The target is a bacterial peptidase M23 domain-containing protein.

Target sequence: MPYSTAEGGNKGIDISAARGTPIYAAGAGKVVYVGNQLRGYGNLIMIKHNEDYITAYAHNDTLLVNNGQSVKAGQKIATMGSTDADSVRLHFQIRYRATAIDPLRYLPPQGSKPKC

Starting nanobody, numbered sequentially along the chain: QVQLVESGGGLVQAGGSLRLSCAASGSTSTIAITGWYRQAPGKQRELVAAITSGGGTNYADSVKGRFTISRGNAKNTVYLQMNSLSVEDTAVYYCAATRFLFEILIISENFWSYWGQGTQVTVSS

A model of the two together, with the target as the first chain:
């Protein structure tokens, strides 16, 4: 499901693949949230990359990192699942300060390596 | 850059009140949340209260009803009014700020980008 700026629209992108597909960090940073307290996101990881950018990774089955942990770009951080979702997928967001922004302007085109 | 300076700490008798101030300077217009943490001796830092740039507030259960966080009119100053203080409120209180905003309040210390140096609050019985 593509990113949308419309009110109520998708705040990120959705990528479908098999359950258990490795999920990798989009960049180096420090984990600032690991949990399931945000309804609709399931098992969620948030990584702070600097004072302006955070990435979020939702609907995971297995979480492989802990709050406060440093990660490298491309490090495996989770496996794809369907927690709080109607199908197996990754929901991925990039947050610039207080705003969700279009991940496709930041990431390689769909189908490029590395994939979620 | 953002610099945060706390003031208003000190010694107070149980049942008393104190008002802490956090003055921000620098690039303050991009701050989304300002909060107060405290660290009692031998304990980890804990979030006490937070206020968003839009005025939304959040409080730890242990202080709800006793503490009030507020923002000064057209100012880069955030206040923590602390009433009905008890010995358990004794701690170093830190102001913190971030440019990030999410649907829930993130309490991880790494989430906050700017920190003050702290002000001591001591509550005597």
């Amino acid at each position: 499901m593509p990113y949308s700026t419309a009110e109520g629209g998708n705040k990120g992108i959705d990528i479908s693949a098999a359950r258990g597909t490795p999920i990798y960090a989009a960049g180096a940073g420090k984990v600032v949230y690991v949990g399931n307290q945000l309804r609709g996101y399931g098992n969620l990881i948030m990584i702070k990359h600097n004072e302006d950018y955070i990435t979020a990774y939702a609907h995971n089955d297995t979480l492989l990192v802990n709050n406060g942990q440093s990660v490298k770009a491309g490090q495996k951080i989770a496996t794809m699942g369907s927690t709080d979702a109607d199908s197996v997928r990754l929901h991925f967001q990039i947050r610039y300060r207080a705003t969700a922004i279009d991940p496709l302007r930041y990431l390689p085109p769909q189908g490029s390596k590395p994939k979620c | 850059q953002v610099q945060l300076v706390e003031s208003g700490g000190g010694l107070v008798q149980a049942g008393g009140s104190l008002r802490l101030s956090c003055a921000a300077s620098g690039s303050t217009s991009t701050i989304a949340i300002t909060g107060w943490y405290r660290q009692a001796p031998g304990k980890q830092r804990e979030l006490v209260a937070a206020i968003t740039s839009g005025g939304g507030t959040n409080y730890a259960d242990s202080v709800k009803g006793r503490f009030t966080i507020s923002r000064g009119n057209a100012k880069n100053t955030v206040y923590l009014q602390m009433n009905s203080l008890s010995v358990e409120d004794t701690a170093v209180y830190y102001c913190a700020a971030t440019r990030f905003l999410f649907e829930i309040l993130i309490i991880s210390e790494n989430f906050w980008s700017y920190w003050g140096q702290g002000t001591q609050v001591t509550v005597s019985s």

All structures and binding outcomes here are computed predictions rather than measurements.

## Candidate 1

Together, S108I and F111N rank far lower than the starting design, the first parent. Binder Ser108 and Phe111, in CDR3, originally rest against target Val32, and the ring also reaches Ile54. The candidate cannot be placed reliably on the target. A small polar amide probably covers this hydrophobic patch poorly, though either replacement could be responsible.

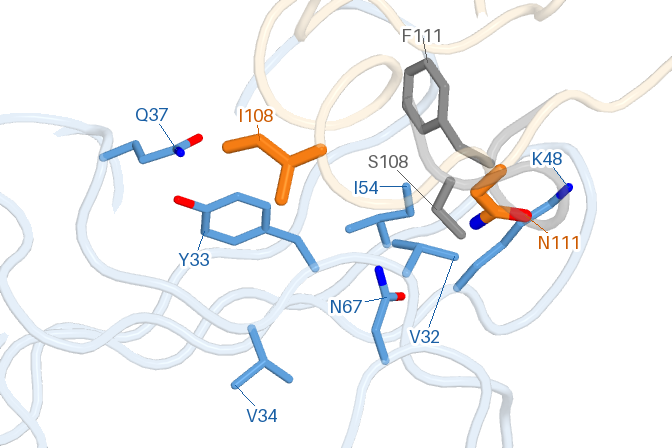
S108I and F111N overlaid on the parent's pose near target Val32 and Ile54, with old side chains gray, new ones orange and target residues blue. In every panel, a dashed line is a polar contact in that particular model; the description keeps to bonds found in a majority of the models.

## Candidate 2

F100A with Y114A is predicted to weaken binding greatly. Binder Phe100 lies against target Lys48, Glu51, Asp52, Tyr53, Ile54 and Arg97, while binder Tyr114 hydrogen-bonds to Glu51. No dependable pose emerges, plausibly because alanine's methyl group cannot fill the space left by either ring.

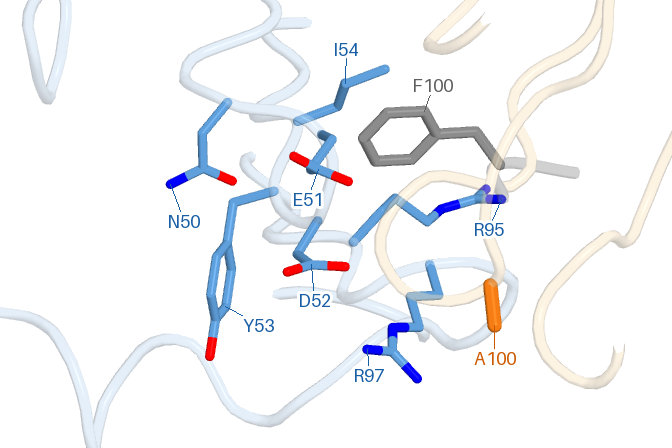
F100A overlaid on the parent's pose near target Tyr53, Ile54 and Arg97.

## Candidate 3

The pair L101V and I104V underperforms in silico. In the parent, Leu101 touches target Ala98, and Ile104 meets target Tyr33 and Leu38. Valine remains hydrophobic but may be too short to reach these partners; the new contacts are uncertain.

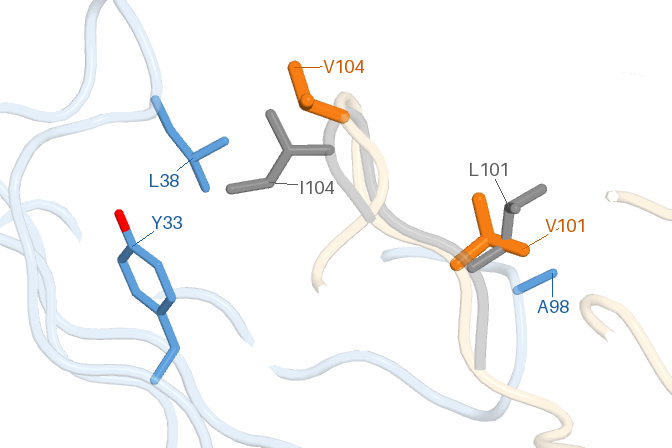
L101V and I104V beside target Tyr33, Leu38 and Ala98.

## Candidate 4

F102I and S108N are expected to enhance affinity, and this candidate becomes the parent. Binder Phe102 sits against target Met46, Ile54 and Arg95, whereas Ile102 only grazes Met46 and Arg95. At binder position 108, serine's simple contact with target Val32 gives way to an asparagine hydrogen bond to its backbone. That bond may outweigh the lighter packing, but neither replacement is tested alone.

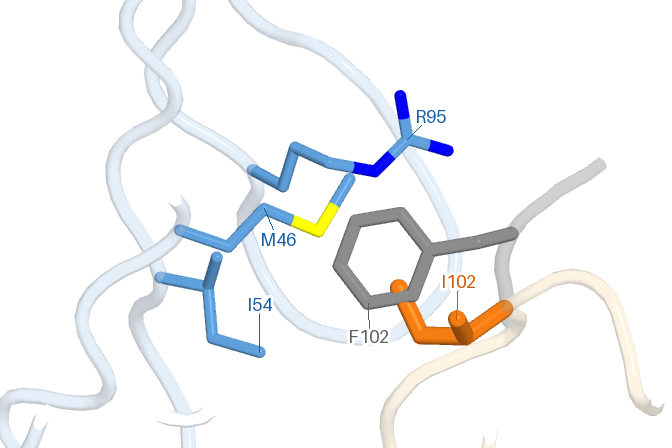
F102I among target Met46, Ile54 and Arg95.

## Candidate 5

With N110L and Y114R, the ranking is essentially unchanged, so the parent stays. Binder Asn110 hydrogen-bonds to target Lys30 and, through its backbone, Lys48; leucine instead lies against target Val32, Asn67 and Gly68. Binder Arg114 loses tyrosine's hold on target Glu51 despite its complementary charge. Gains elsewhere, including a salt bridge from binder Glu103 to target Arg95, may offset the losses.

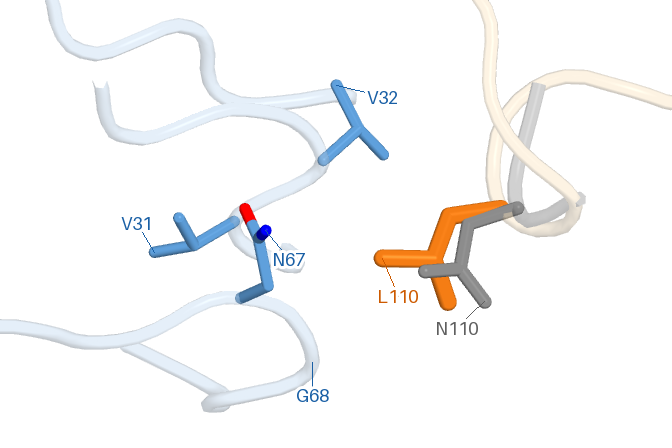
N110L near target Val32, Asn67 and Gly68, with the parent overlaid on the new pose.

## Candidate 6

Combining F100D and W112Y is expected to hurt severely. The parent has Phe100's broad packing and a hydrogen bond from Trp112's backbone to target Lys48; the candidate has no reliable pose. Tyrosine could retain a backbone bond, so suspicion falls on aspartate, which removes the ring and would bring negative charge near target Glu51 and Asp52.

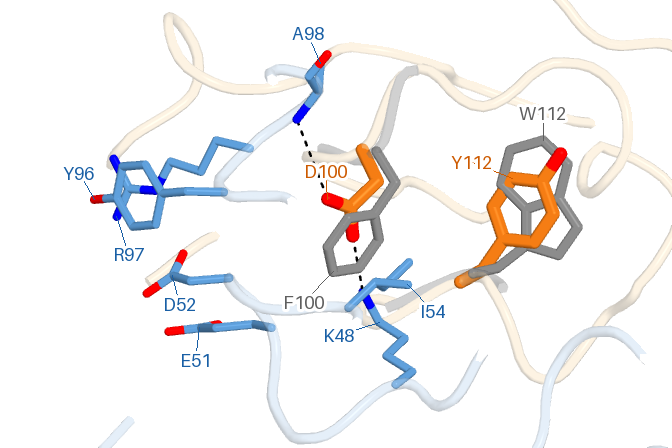
F100D and W112Y with target Lys48, Glu51 and Asp52.

## Candidate 7

F100N plus S113M ranks far below the parent. The replacements affect binder Phe100's extensive contacts and Ser113's contact with target Glu51, leaving the pose unresolved. Asparagine is neutral, which suggests that avoiding negative charge at position 100 is not enough, although methionine's bulk may also contribute.

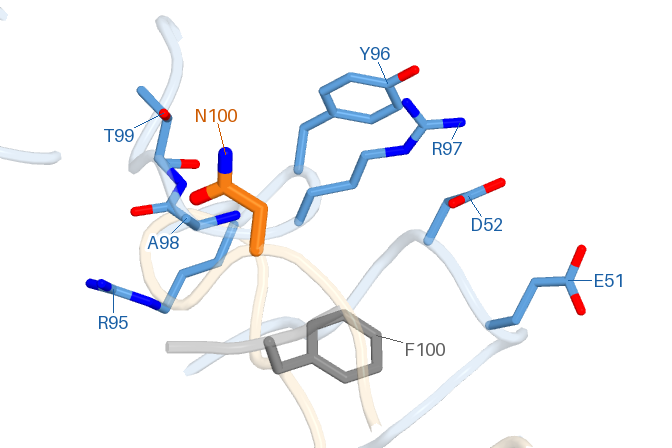
F100N overlaid on the parent's pose near target Glu51, Asp52 and Arg97.

## Candidate 8

A large reduction in affinity is expected from F100K and S113D. Binder Lys100 could in principle pair with target Glu51 or Asp52, while Asp113 would put an acid where serine touches Glu51, but no trustworthy pose results. Loss of the Phe100 ring is the simplest explanation shared with the alanine, aspartate and asparagine candidates, though each carries a second replacement.

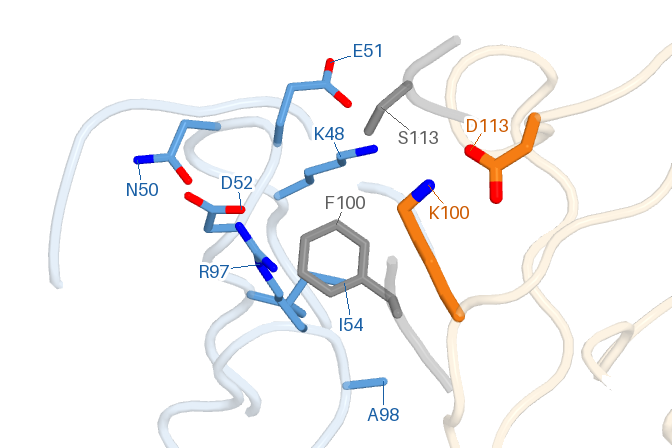
F100K and S113D with target Lys48, Glu51 and Asp52.

## Candidate 9

T30W with I106M is predicted to weaken binding. In the binder's CDR1, Trp30 contacts target Arg97 as threonine does, gaining no partner for its size. Binder Met106 keeps isoleucine's contacts with target Tyr33 and Leu38 but loses Gln37. The more flexible chain may fit this surface less snugly.

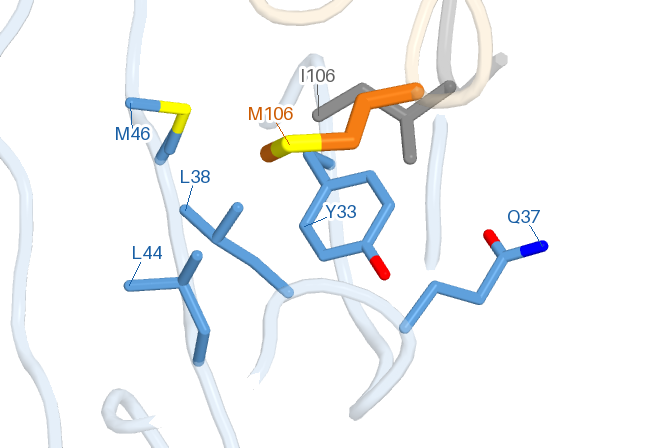
I106M beside target Tyr33, Gln37 and Leu38.

## Candidate 10

The candidate carrying I106Y and N108W underperforms badly in silico. Binder Tyr106 loses isoleucine's contacts with target Tyr33, Gln37 and Leu38. Trp108 leans on target Asn67 but gives up asparagine's bond to the Val32 backbone, and binder Phe111 leaves target Ile54. The larger rings appear to rearrange the loop.

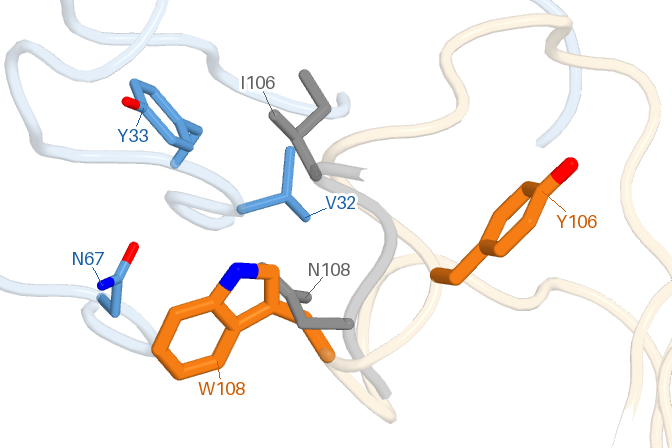
I106Y and N108W near target Val32, Tyr33 and Asn67, with the parent overlaid on the new pose.

## Candidate 11

A32S and Y114F together rank higher, and both pass into the new parent. Binder Ala32, in CDR1, has no stable partner, whereas Ser32 brushes target Ala98. Binder Phe114 still rests on target Glu51 but lacks the hydroxyl for tyrosine's hydrogen bond. These contacts do not readily explain the gain.

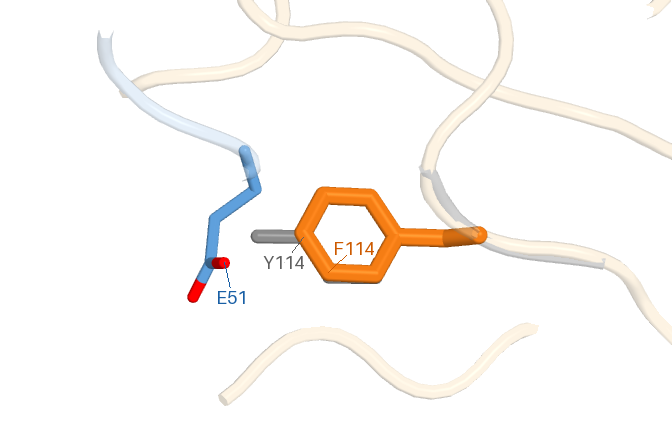
Y114F beside target Glu51.

## Candidate 12

F111P and W112L are expected to reduce affinity sharply. The parent's Phe111 covers target Val32, Tyr33, Met46 and Ile54, and its Trp112 backbone bonds to target Lys48. The candidate's placement is uncertain. Proline removes the aromatic surface and constrains the backbone, so it could disrupt both interactions, while losing tryptophan's ring may add to the cost.

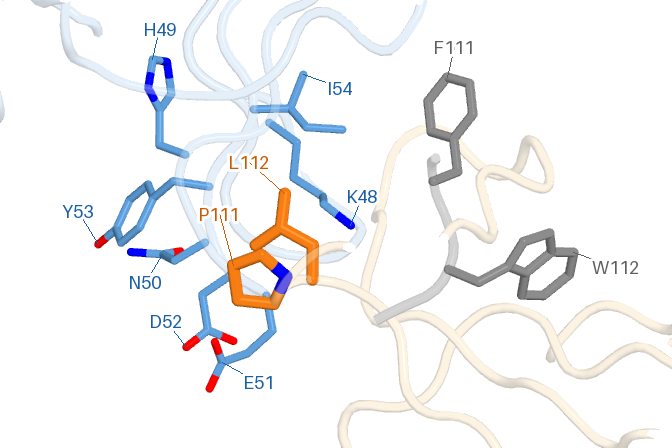
F111P and W112L overlaid on the parent's pose near target Lys48 and Ile54.

## Candidate 13

Much weaker binding is predicted for S32K with R99K. Binder Lys32 presses more fully on target Ala98 than serine does. However, binder Lys99 loses arginine's salt bridge to target Asp52 and backbone bond to Ala98, touching Glu51 while staying near the positive Arg97. Charge alone seems insufficient here; arginine's reach and broad guanidinium group may matter.

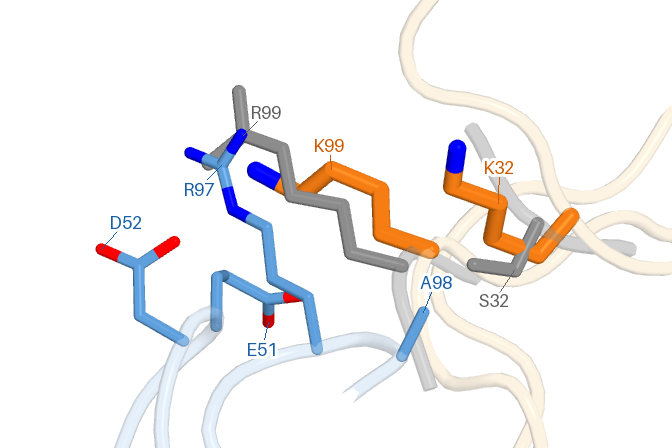
R99K and S32K with target Glu51, Asp52, Arg97 and Ala98.

## Candidate 14

I107R with F114Y outperforms the parent in silico and takes its place. Binder Tyr114 regains the hydrogen bond to target Glu51, while neither isoleucine nor arginine at binder position 107 holds a lasting contact. Binder Ile102 settles against target Met46, Ile54 and Arg95, although binder Ile106 leaves target Tyr33 and Leu38. Both directions of the swap at 114 occur in improved candidates, so an indirect effect of Arg107 on the loop is plausible.

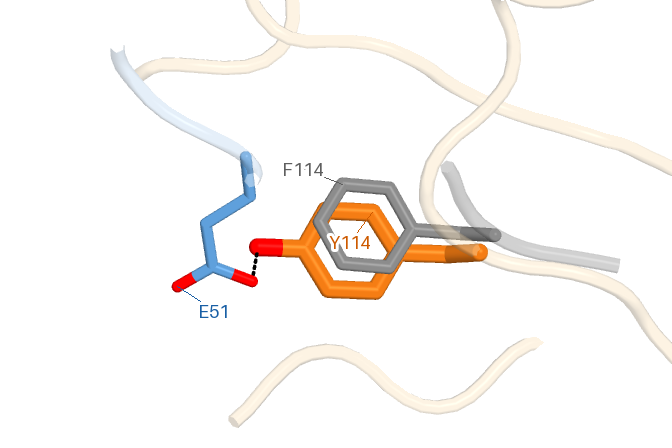
F114Y beside target Glu51.

## Candidate 15

R99G and I102L rank much lower. Binder Gly99 keeps the backbone bond to target Ala98 but loses arginine's salt bridges to Glu51 and Asp52 and its packing against Arg97. Binder Leu102 retains target Ile54 and Arg95 but loses Met46. The missing salt bridges probably dominate, perhaps compounded by glycine's flexibility.

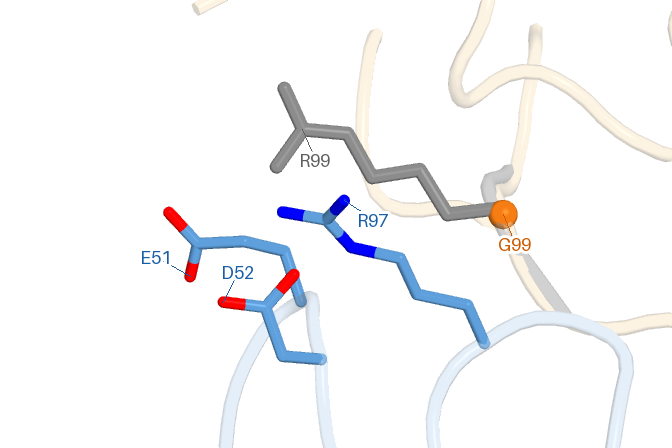
R99G near target Glu51, Asp52 and Arg97.

## Candidate 16

Pairing S32R with I104L is expected to hurt. Binder Arg32 makes fuller contact with target Ala98 than serine does, but binder Arg99 loses its backbone bond there. Binder Leu104 keeps target Tyr33 and loses Leu38. As with lysine, a long side chain at binder position 32 may crowd CDR3.

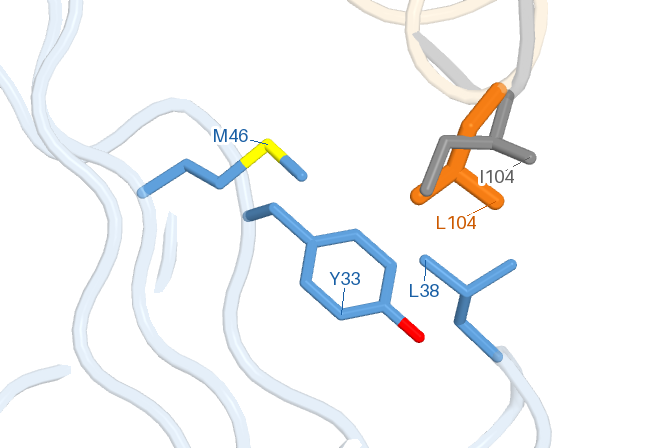
I104L beside target Tyr33, Leu38 and Met46.

## What the target wants

Candidate 14 is the best design overall and ranks far higher than the start. It carries A32S, F102I, I107R and S108N.

Final sequence: QVQLVESGGGLVQAGGSLRLSCAASGSTSTISITGWYRQAPGKQRELVAAITSGGGTNYADSVKGRFTISRGNAKNTVYLQMNSLSVEDTAVYYCAATRFLIEILIRNENFWSYWGQGTQVTVSS

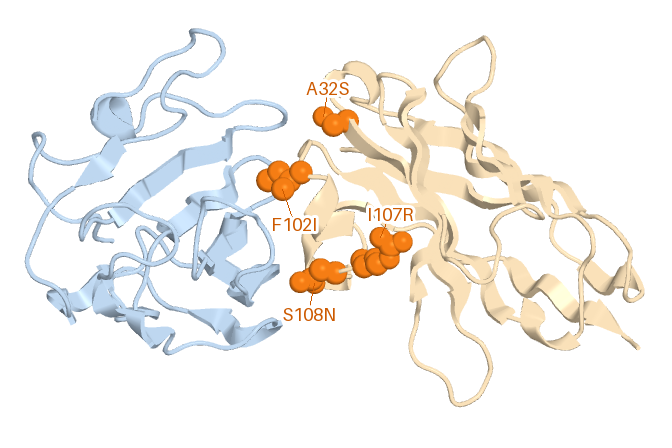
The final complex, with the target pale blue, the binder pale orange and side chains that differ from the start as orange spheres.

The predictions favor an interface carried by CDR3, though paired replacements make each position's role an inference. The clearest preferences are for binder Phe100, spread across the surface around target Tyr53 and Ile54, and binder Arg99, paired with target Glu51 and Asp52. The hydrophobic surface formed by target Val32, Tyr33, Leu38, Met46 and Ile54 suits binder Ile102, Ile104, Leu105 and Phe111. Asparagine at binder position 108 supplies hydrogen bonds, while position 114 accepts tyrosine or phenylalanine.

In the binder, the predictions also favor a small serine at 32 and keeping Leu101 and Ile106. They disfavor removing the rings at 100 or 111, replacing Arg99, shortening 101 and 104 together, and putting bulky aromatics at both 106 and 108.